# A three-helix minibinder against a GreA/GreB family elongation factor

The surface we studied combined an exposed helix, a patch of aromatic and other nonpolar side chains, and a rim of polar and charged groups. It belonged to a GreA/GreB family elongation factor from Flavobacteriaceae, and our binder was a three-helix protein of 63 residues.

Target: MKYKNLLIEKKEHKKLLNLLDSAHYDNAPIFKRAIGTLKNELKTVKICNENDMPEDVVRFNSQVTIETPFEVTKTYQIVRPDERDLKRDKISILSPMALALFGYSTGDEIEWQFPSGLSKFKIKQVQKLKHTTSIHKQIVS

Starting binder: MIEEFIKFLEELARTATSPRARDLIKALAVFVKNGGKEFRKFSGEMDDEAEIMKEFYRKAKKQ

A model of the two together, with the target as the first chain:
């Protein structure tokens, strides 16, 4: 990993945990187990202030470019659940892809061992996008 | 059929080194296998993820 610990901004850490708490009401035992495991992982991450957050860490509103072992490179923006729009490559922070990538950074790899050999998903680039809400409020006013 | 896609997801889940990725891909495989009936609150997120993973699966088949 590029950074020794997973890095999460303080407000985003609390926001993510609150979103994950809503999953306790699903009737899907395997998903409840996956969410529980993730919530436990989030208790041991390094919590940073905004000024200390590197620009290349996957966060809310990050634009993330991944390189897959299948010769596909894709870019997604990680957004709030109510902003998901796959046609515009906006995936919810609660999606499996986004949750798997959250807190990782440019150059980090997620390894899989297939029968054909070791394969890796690599984070090629992370950019934090500015909130369009701030721009929208300026336009309306 | 969809069975090959489910096997693809199950293999990804079985071999993932990240506990986070492993558990989440397992959940996606269950979602696809059961037609989405178990994920009422997150069905939109799981539908989107299934479409993403189907694209990866299609590319993997062409190799």

Every structure and binding effect here was predicted by computation, and none was measured. Each variant carried mutations in the binder and was compared with the parent sequence, meaning the best design up to that point.

## The third helix and the binder's loop

Against the starting parent sequence, the M46F/M53W/K59E/A60D variant won on predicted affinity. Binder M53 had only grazed target M97, whereas tryptophan also reached target W112 and F114. Binder F46 added target F31 to its contact with P96, E59 moved from target V72 to F70, and D60 hydrogen-bonded to target S116. Larger aromatics plausibly filled the nonpolar surface better, though this comparison could not apportion credit. All four mutations were carried forward.

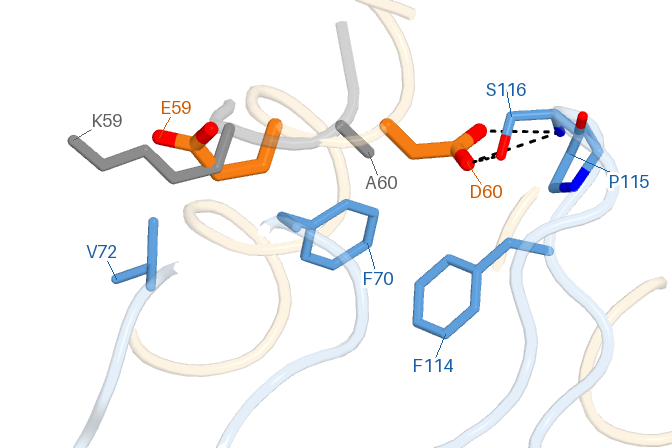
A60D and K59E near target F70, V72, F114, P115 and S116, with old side chains gray, new ones orange and target residues blue. Dashes in these pictures mark polar contacts in a single prediction; some don't hold up in repeat predictions, and the text doesn't count them.

The complex with T15Q/F39I/K41Y was predicted to bind less tightly than the parent sequence. Binder positions 15 and 41 lost their hydrogen bonds to the backbone of target Q113 and S22, respectively. Isoleucine at 39 also gave up the phenylalanine's hold on target A28 and F31. Any of these losses could have mattered.

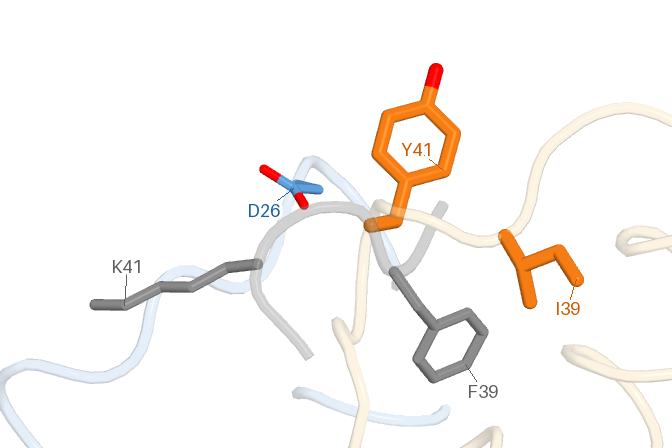
K41Y and F39I with target D26, the old binder superimposed on the new pose.

With L24T/E45R/I52A applied, modelled binding was greatly reduced, and the binder could not be placed reliably. In the parent sequence, L24 had met target A34, P96, L99 and A100, and I52 had rested against target Y76 and L86. Binder E45 had lain beside target R84, where a second arginine might be repelled.

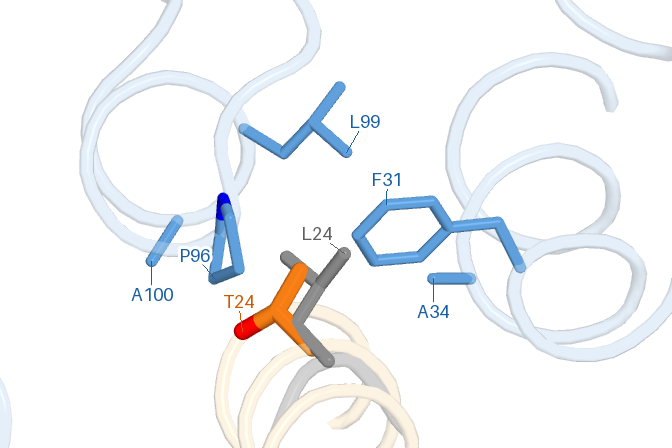
L24T among target F31, A34, P96, L99 and A100.

## Polar contacts and the nonpolar centre

Against the parent sequence, D23G roughly tied on predicted affinity. The aspartate had formed a salt bridge with target R33 and a hydrogen bond with T37, while glycine merely brushed target A34. Exposed polar pairs compete with water, which may explain why they were dispensable. We kept the parent sequence.

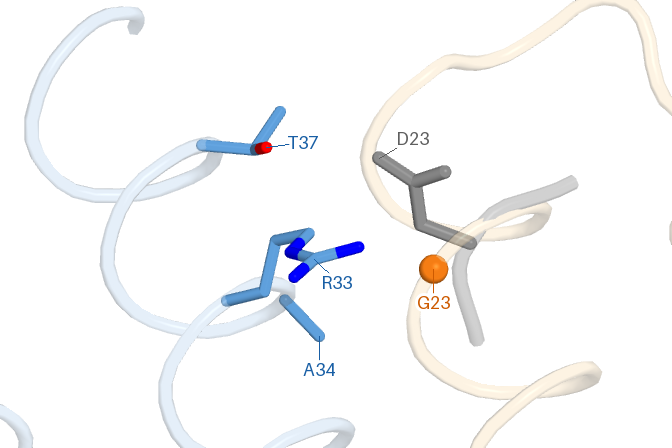
D23G beside target R33, A34 and T37.

The complex with L24R/E49L/W53K/E59G was expected to bind far less tightly, and its geometry was uncertain. Positive charges replaced binder L24 and W53, both of which had faced nonpolar target residues. Leucine at 49 also could not reproduce the glutamate's hydrogen bond to the backbone of target M97. Burying unpaired charges is usually costly and may have contributed.

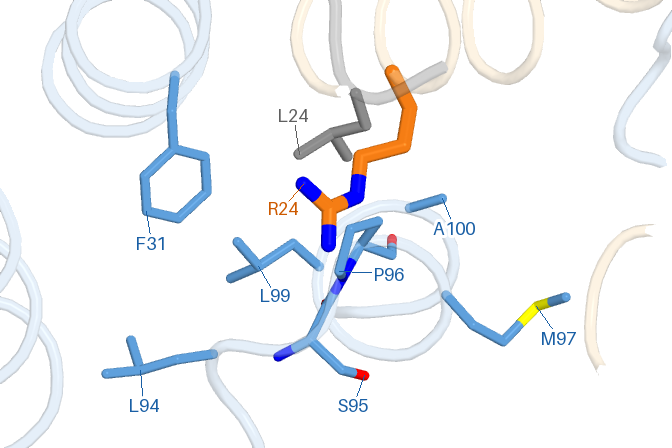
L24R, overlaid on the earlier pose, near target F31, P96, L99 and A100.

With E55D applied, predicted binding was about maintained, and the parent sequence stayed. The shorter acid scarcely reached target K74, with which the glutamate had formed a salt bridge. That pairing apparently added little.

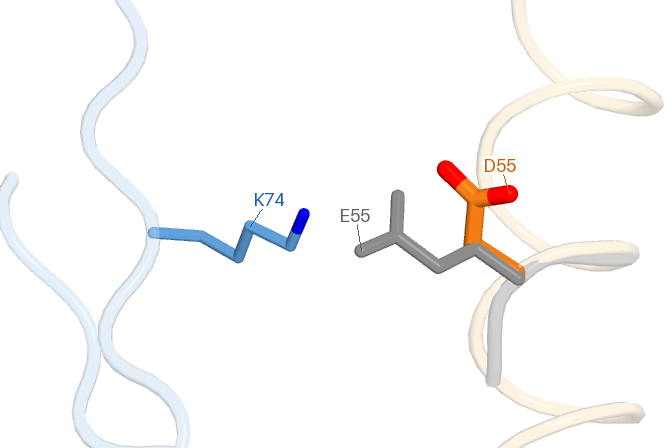
E55D beside target K74.

The D48N/E49R/E55Q/F56T variant lost heavily on predicted affinity and gave no trustworthy complex. It removed the acids that had paired with target R84, the M97 backbone and K74. It also removed binder F56, whose ring had nestled among target T68, F70, M97, F114 and F121. Polar and nonpolar anchors went together, so their effects could not be separated.

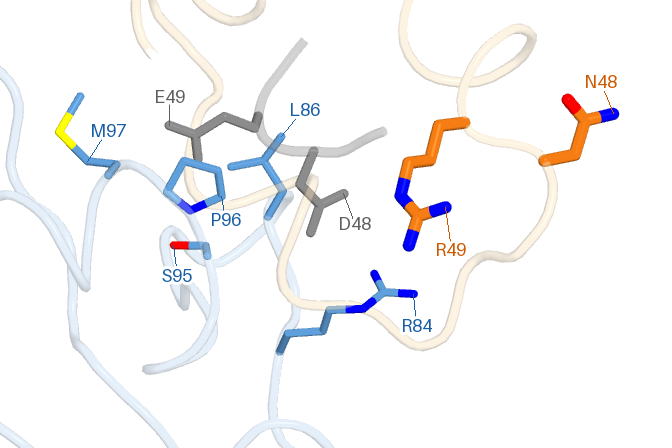
E49R and D48N, overlaid on the earlier pose, near target R84, L86, S95, P96 and M97.

The complex with L12T/G44Y/E49R/F56M was predicted to bind much less tightly, again without a dependable arrangement. Binder L12 had covered target W112, Q113 and F114, while G44 had hardly approached target R84. This variant shared with the previous one the loss of the ring at 56 and an arginine at 49. Arginine cannot accept a hydrogen bond from a backbone amide as glutamate can, making it a plausible contributor.

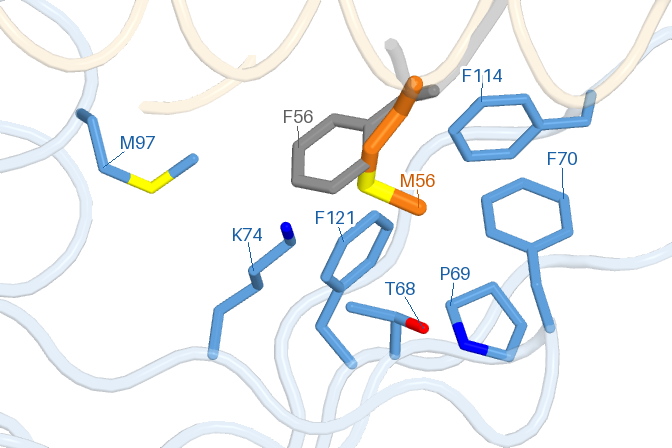
F56M, overlaid on the earlier pose, among target T68, F70, M97, F114 and F121.

## The second helix and its neighbours

With L24G applied, predicted binding was greatly enhanced. Leucine had touched target A34, P96, L99 and A100, yet glycine only skimmed A34 and P96. New contacts appeared elsewhere: binder R20 met target L99, and the backbones of binder A21 and E38 hydrogen-bonded to target W112 and A28, respectively.

Perhaps leucine had propped the surfaces apart, and removing it let the helix settle. That would fit the earlier threonine and arginine variants, which kept bulk here, although both carried other mutations. A side chain with many contacts can evidently still be a hindrance. L24G joined the parent sequence.

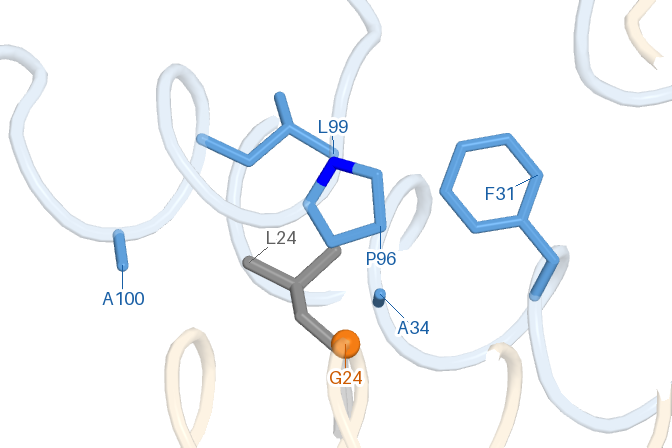
L24G facing target F31, A34, P96, L99 and A100.

Against this new parent sequence, T15S/R20K/A27F/D48N lost badly on predicted affinity, leaving the binder's position unresolved. Binder R20 had formed a salt bridge with target E41 and hydrogen bonds to the backbone of L99 and F102, a network lysine would struggle to reproduce. Phenylalanine at 27 may have crowded target I30 and F31, and asparagine at 48 removed the charge facing target R84.

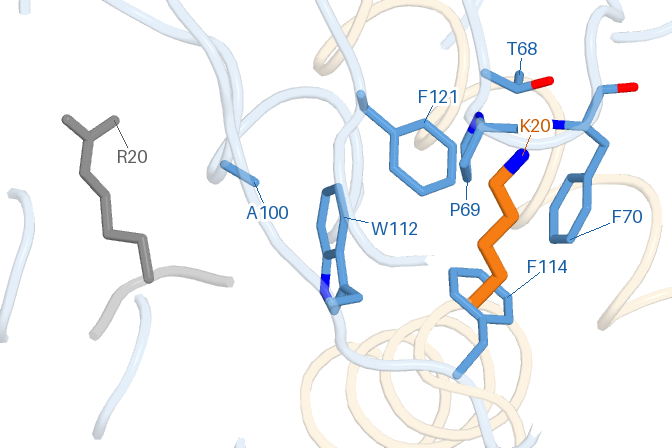
R20K, overlaid on the earlier pose, with target F70, A100, W112, F114 and F121.

The complex with F42H was predicted to bind about as tightly as the parent sequence. Histidine kept the contact with target A23 and exchanged L94 for N27 and F31. This loop position seemed to tolerate a more polar ring, but the mutation was not retained.

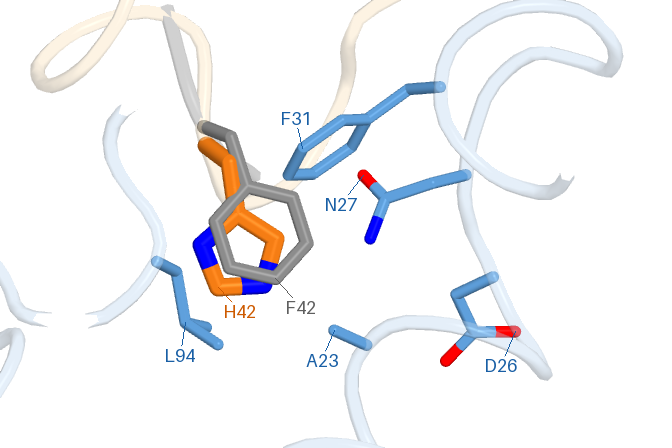
F42H among target A23, D26, N27, F31 and L94.

## Around target R84 and W112

With A21P/E45W/D60I/Q63T applied, modelled binding was sharply reduced. Tryptophan at 45 touched more of the target, including F31, P81 and L94, but gave up the salt bridge to R84 and the hydrogen bond to S92. Binder I60 lost the hydrogen bonds to target S116, T63 made no lasting contact, and P21 lacked alanine's backbone bond to target W112. Added nonpolar contact apparently did not compensate.

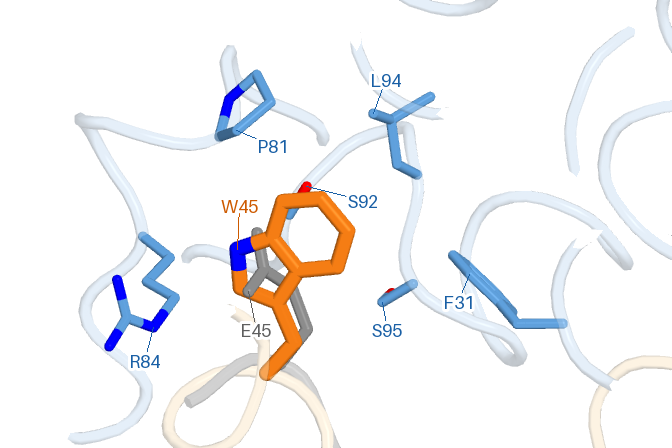
E45W among target F31, P81, R84, S92, L94 and S95.

The A21V/E49Q/E51R/F56A variant also lost heavily on predicted affinity. Binder Q49 preserved the hydrogen bond to target M97, and R51 leaned against target L86. Alanine at 56, however, kept only target F70 from the ring's broad set of partners, and V21 lost the backbone bond to target W112. The vacated aromatic site was a likely cause, though not an isolated one.

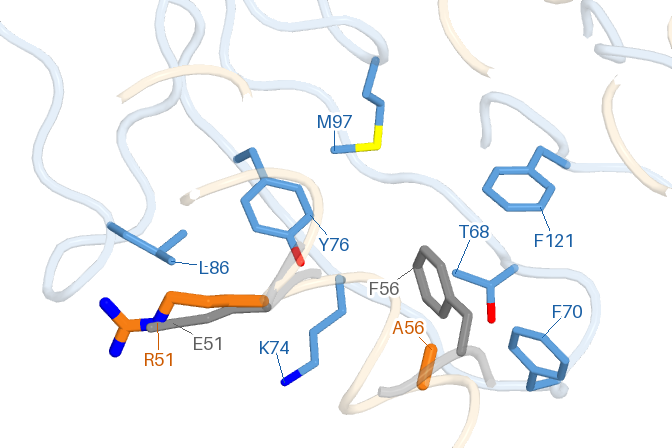
F56A and E51R near target T68, F70, K74, Y76, L86, M97 and F121.

The complex with W53M was predicted to bind less tightly than the parent sequence. Methionine lost target W112 and F114 and scarcely met M97. Because this reversed one of our first mutations on its own, it supported a real contribution from the tryptophan in the models.

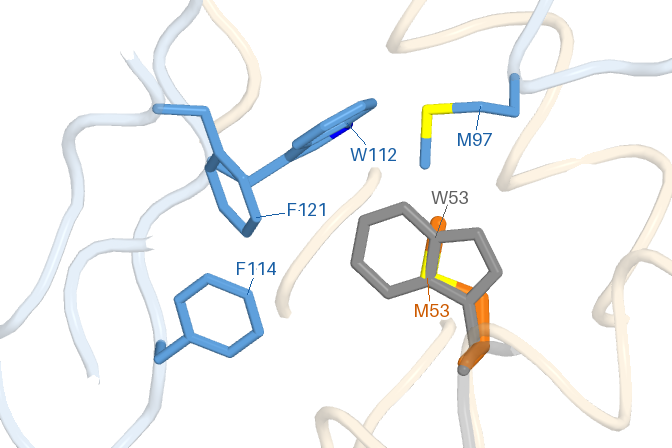
W53M facing target M97, W112, F114 and F121.

With E11Q/I25M/E49D applied, predicted binding was enhanced. Binder E11 had lacked a consistent partner, whereas glutamine hydrogen-bonded to the backbone of target Q113 and touched P115. Binder M25 stayed against target W112. Aspartate at 49 kept the bond to the target M97 backbone and added one to S95, suggesting that a shorter acid suited this site. All three were carried forward, with the credit undivided.

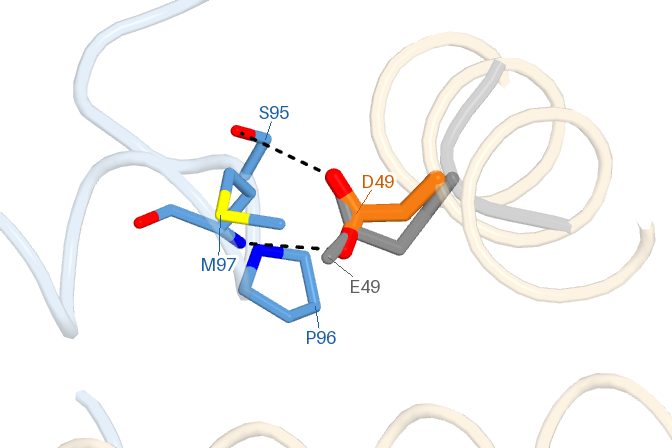
E49D beside target S95, P96 and M97.

Against the updated parent sequence, T17E/A21I/E45K/F56M lost by a wide margin on predicted affinity. Binder position 17 lost its hydrogen bonds with target E111, and lysine at 45 put a positive charge beside target R84 in place of a salt bridge. Binder M56 no longer reached target K74 or F114. Isoleucine at 21 added target L99 and A100, but, as with leucine at 24, extra contact may have meant crowding.

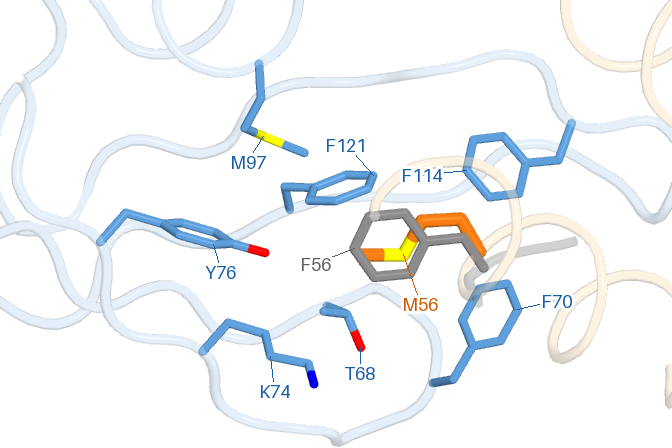
F56M among target T68, F70, K74, Y76, M97, F114 and F121.

## The aromatic patch and the helical face

The complex with W53H was expected to bind less tightly than the parent sequence. Histidine retained target M97 and W112 but fell short of F114 and F121. Taken with the methionine result, this suggested that the site needed the full breadth of tryptophan.

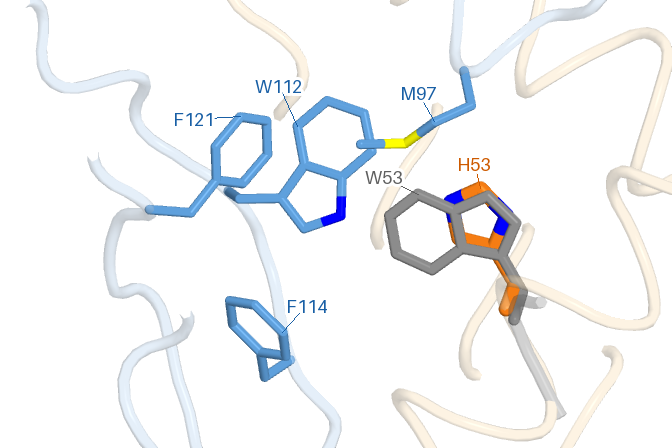
W53H facing target M97, W112, F114 and F121.

With L28W applied, predicted binding was greatly reduced. Tryptophan pressed against target P96, which leucine had only grazed. Meanwhile binder M25 lost target W112, and binder K26 and A27 lost target I30. The bulky ring probably displaced the second helix.

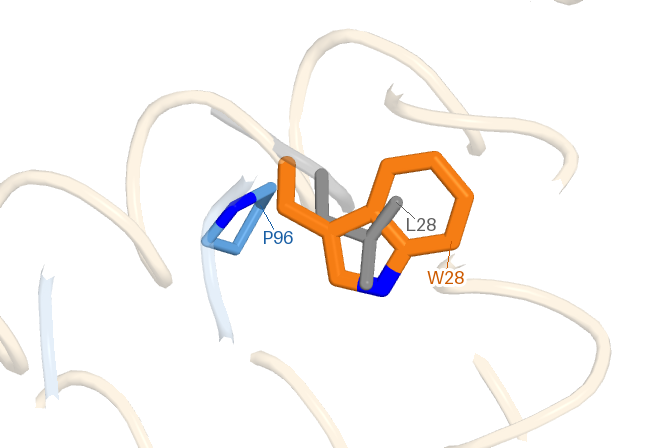
L28W beside target P96.

The R20A/D23E/D49N variant lost heavily on predicted affinity and yielded no credible placement. Alanine removed binder R20's bonds to target E41, L99 and F102, while asparagine neutralized the acid facing target S95 and M97. Position 23 had earlier tolerated glycine, so the other two mutations were the likelier causes.

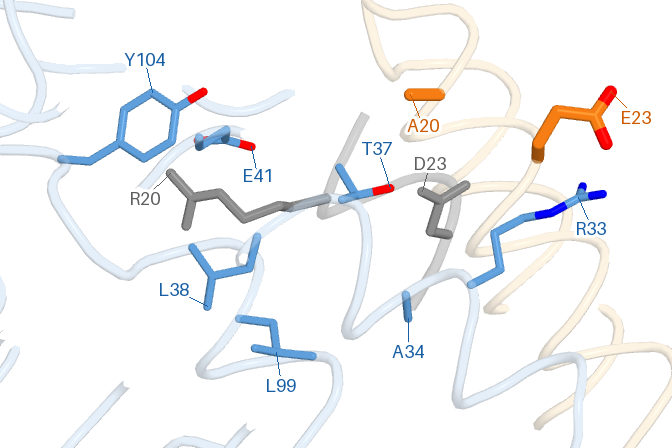
R20A and D23E, overlaid on the earlier pose, near target R33, A34, T37, L38, E41 and L99.

## What this surface favored

The best design carried E11Q/L24G/I25M/M46F/E49D/M53W/K59E/A60D. It had a confidently modelled interface and was predicted to bind far better than the starting binder.

Final binder: MIEEFIKFLEQLARTATSPRARDGMKALAVFVKNGGKEFRKFSGEFDDDAEIWKEFYREDKKQ

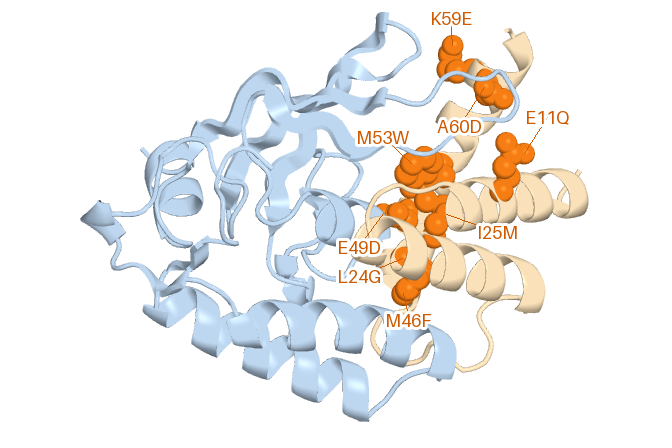
The final complex, with the target pale blue, the binder pale orange and side chains differing from the start as orange spheres.

The predictions favored large aromatics on the binder's third helix and little bulk where the second helix met the target. The clearest evidence, from single mutations, supported tryptophan at binder 53 against target M97, W112, F114 and F121, glycine at binder 24 opposite target A34 and P96, and avoiding tryptophan at binder 28.

Combined mutations pointed, less decisively, to phenylalanine at binder 56 against target F70 and F121, small residues at binder 21 and 27, and arginine at binder 20 for target E41 and the nearby backbone. They also favored acids at binder 45 and 48 beside target R84, and aspartates at binder 49 and 60 for target S95, M97 and S116. The exposed pairings of binder 23 and 55 seemed optional, and 42 accepted histidine.

Above all, the predictions favored keeping the aromatic patch filled and its neighbouring hydrogen bonds intact, while avoiding positive charge near target R84 and bulky side chains that could hold the second helix away from the target.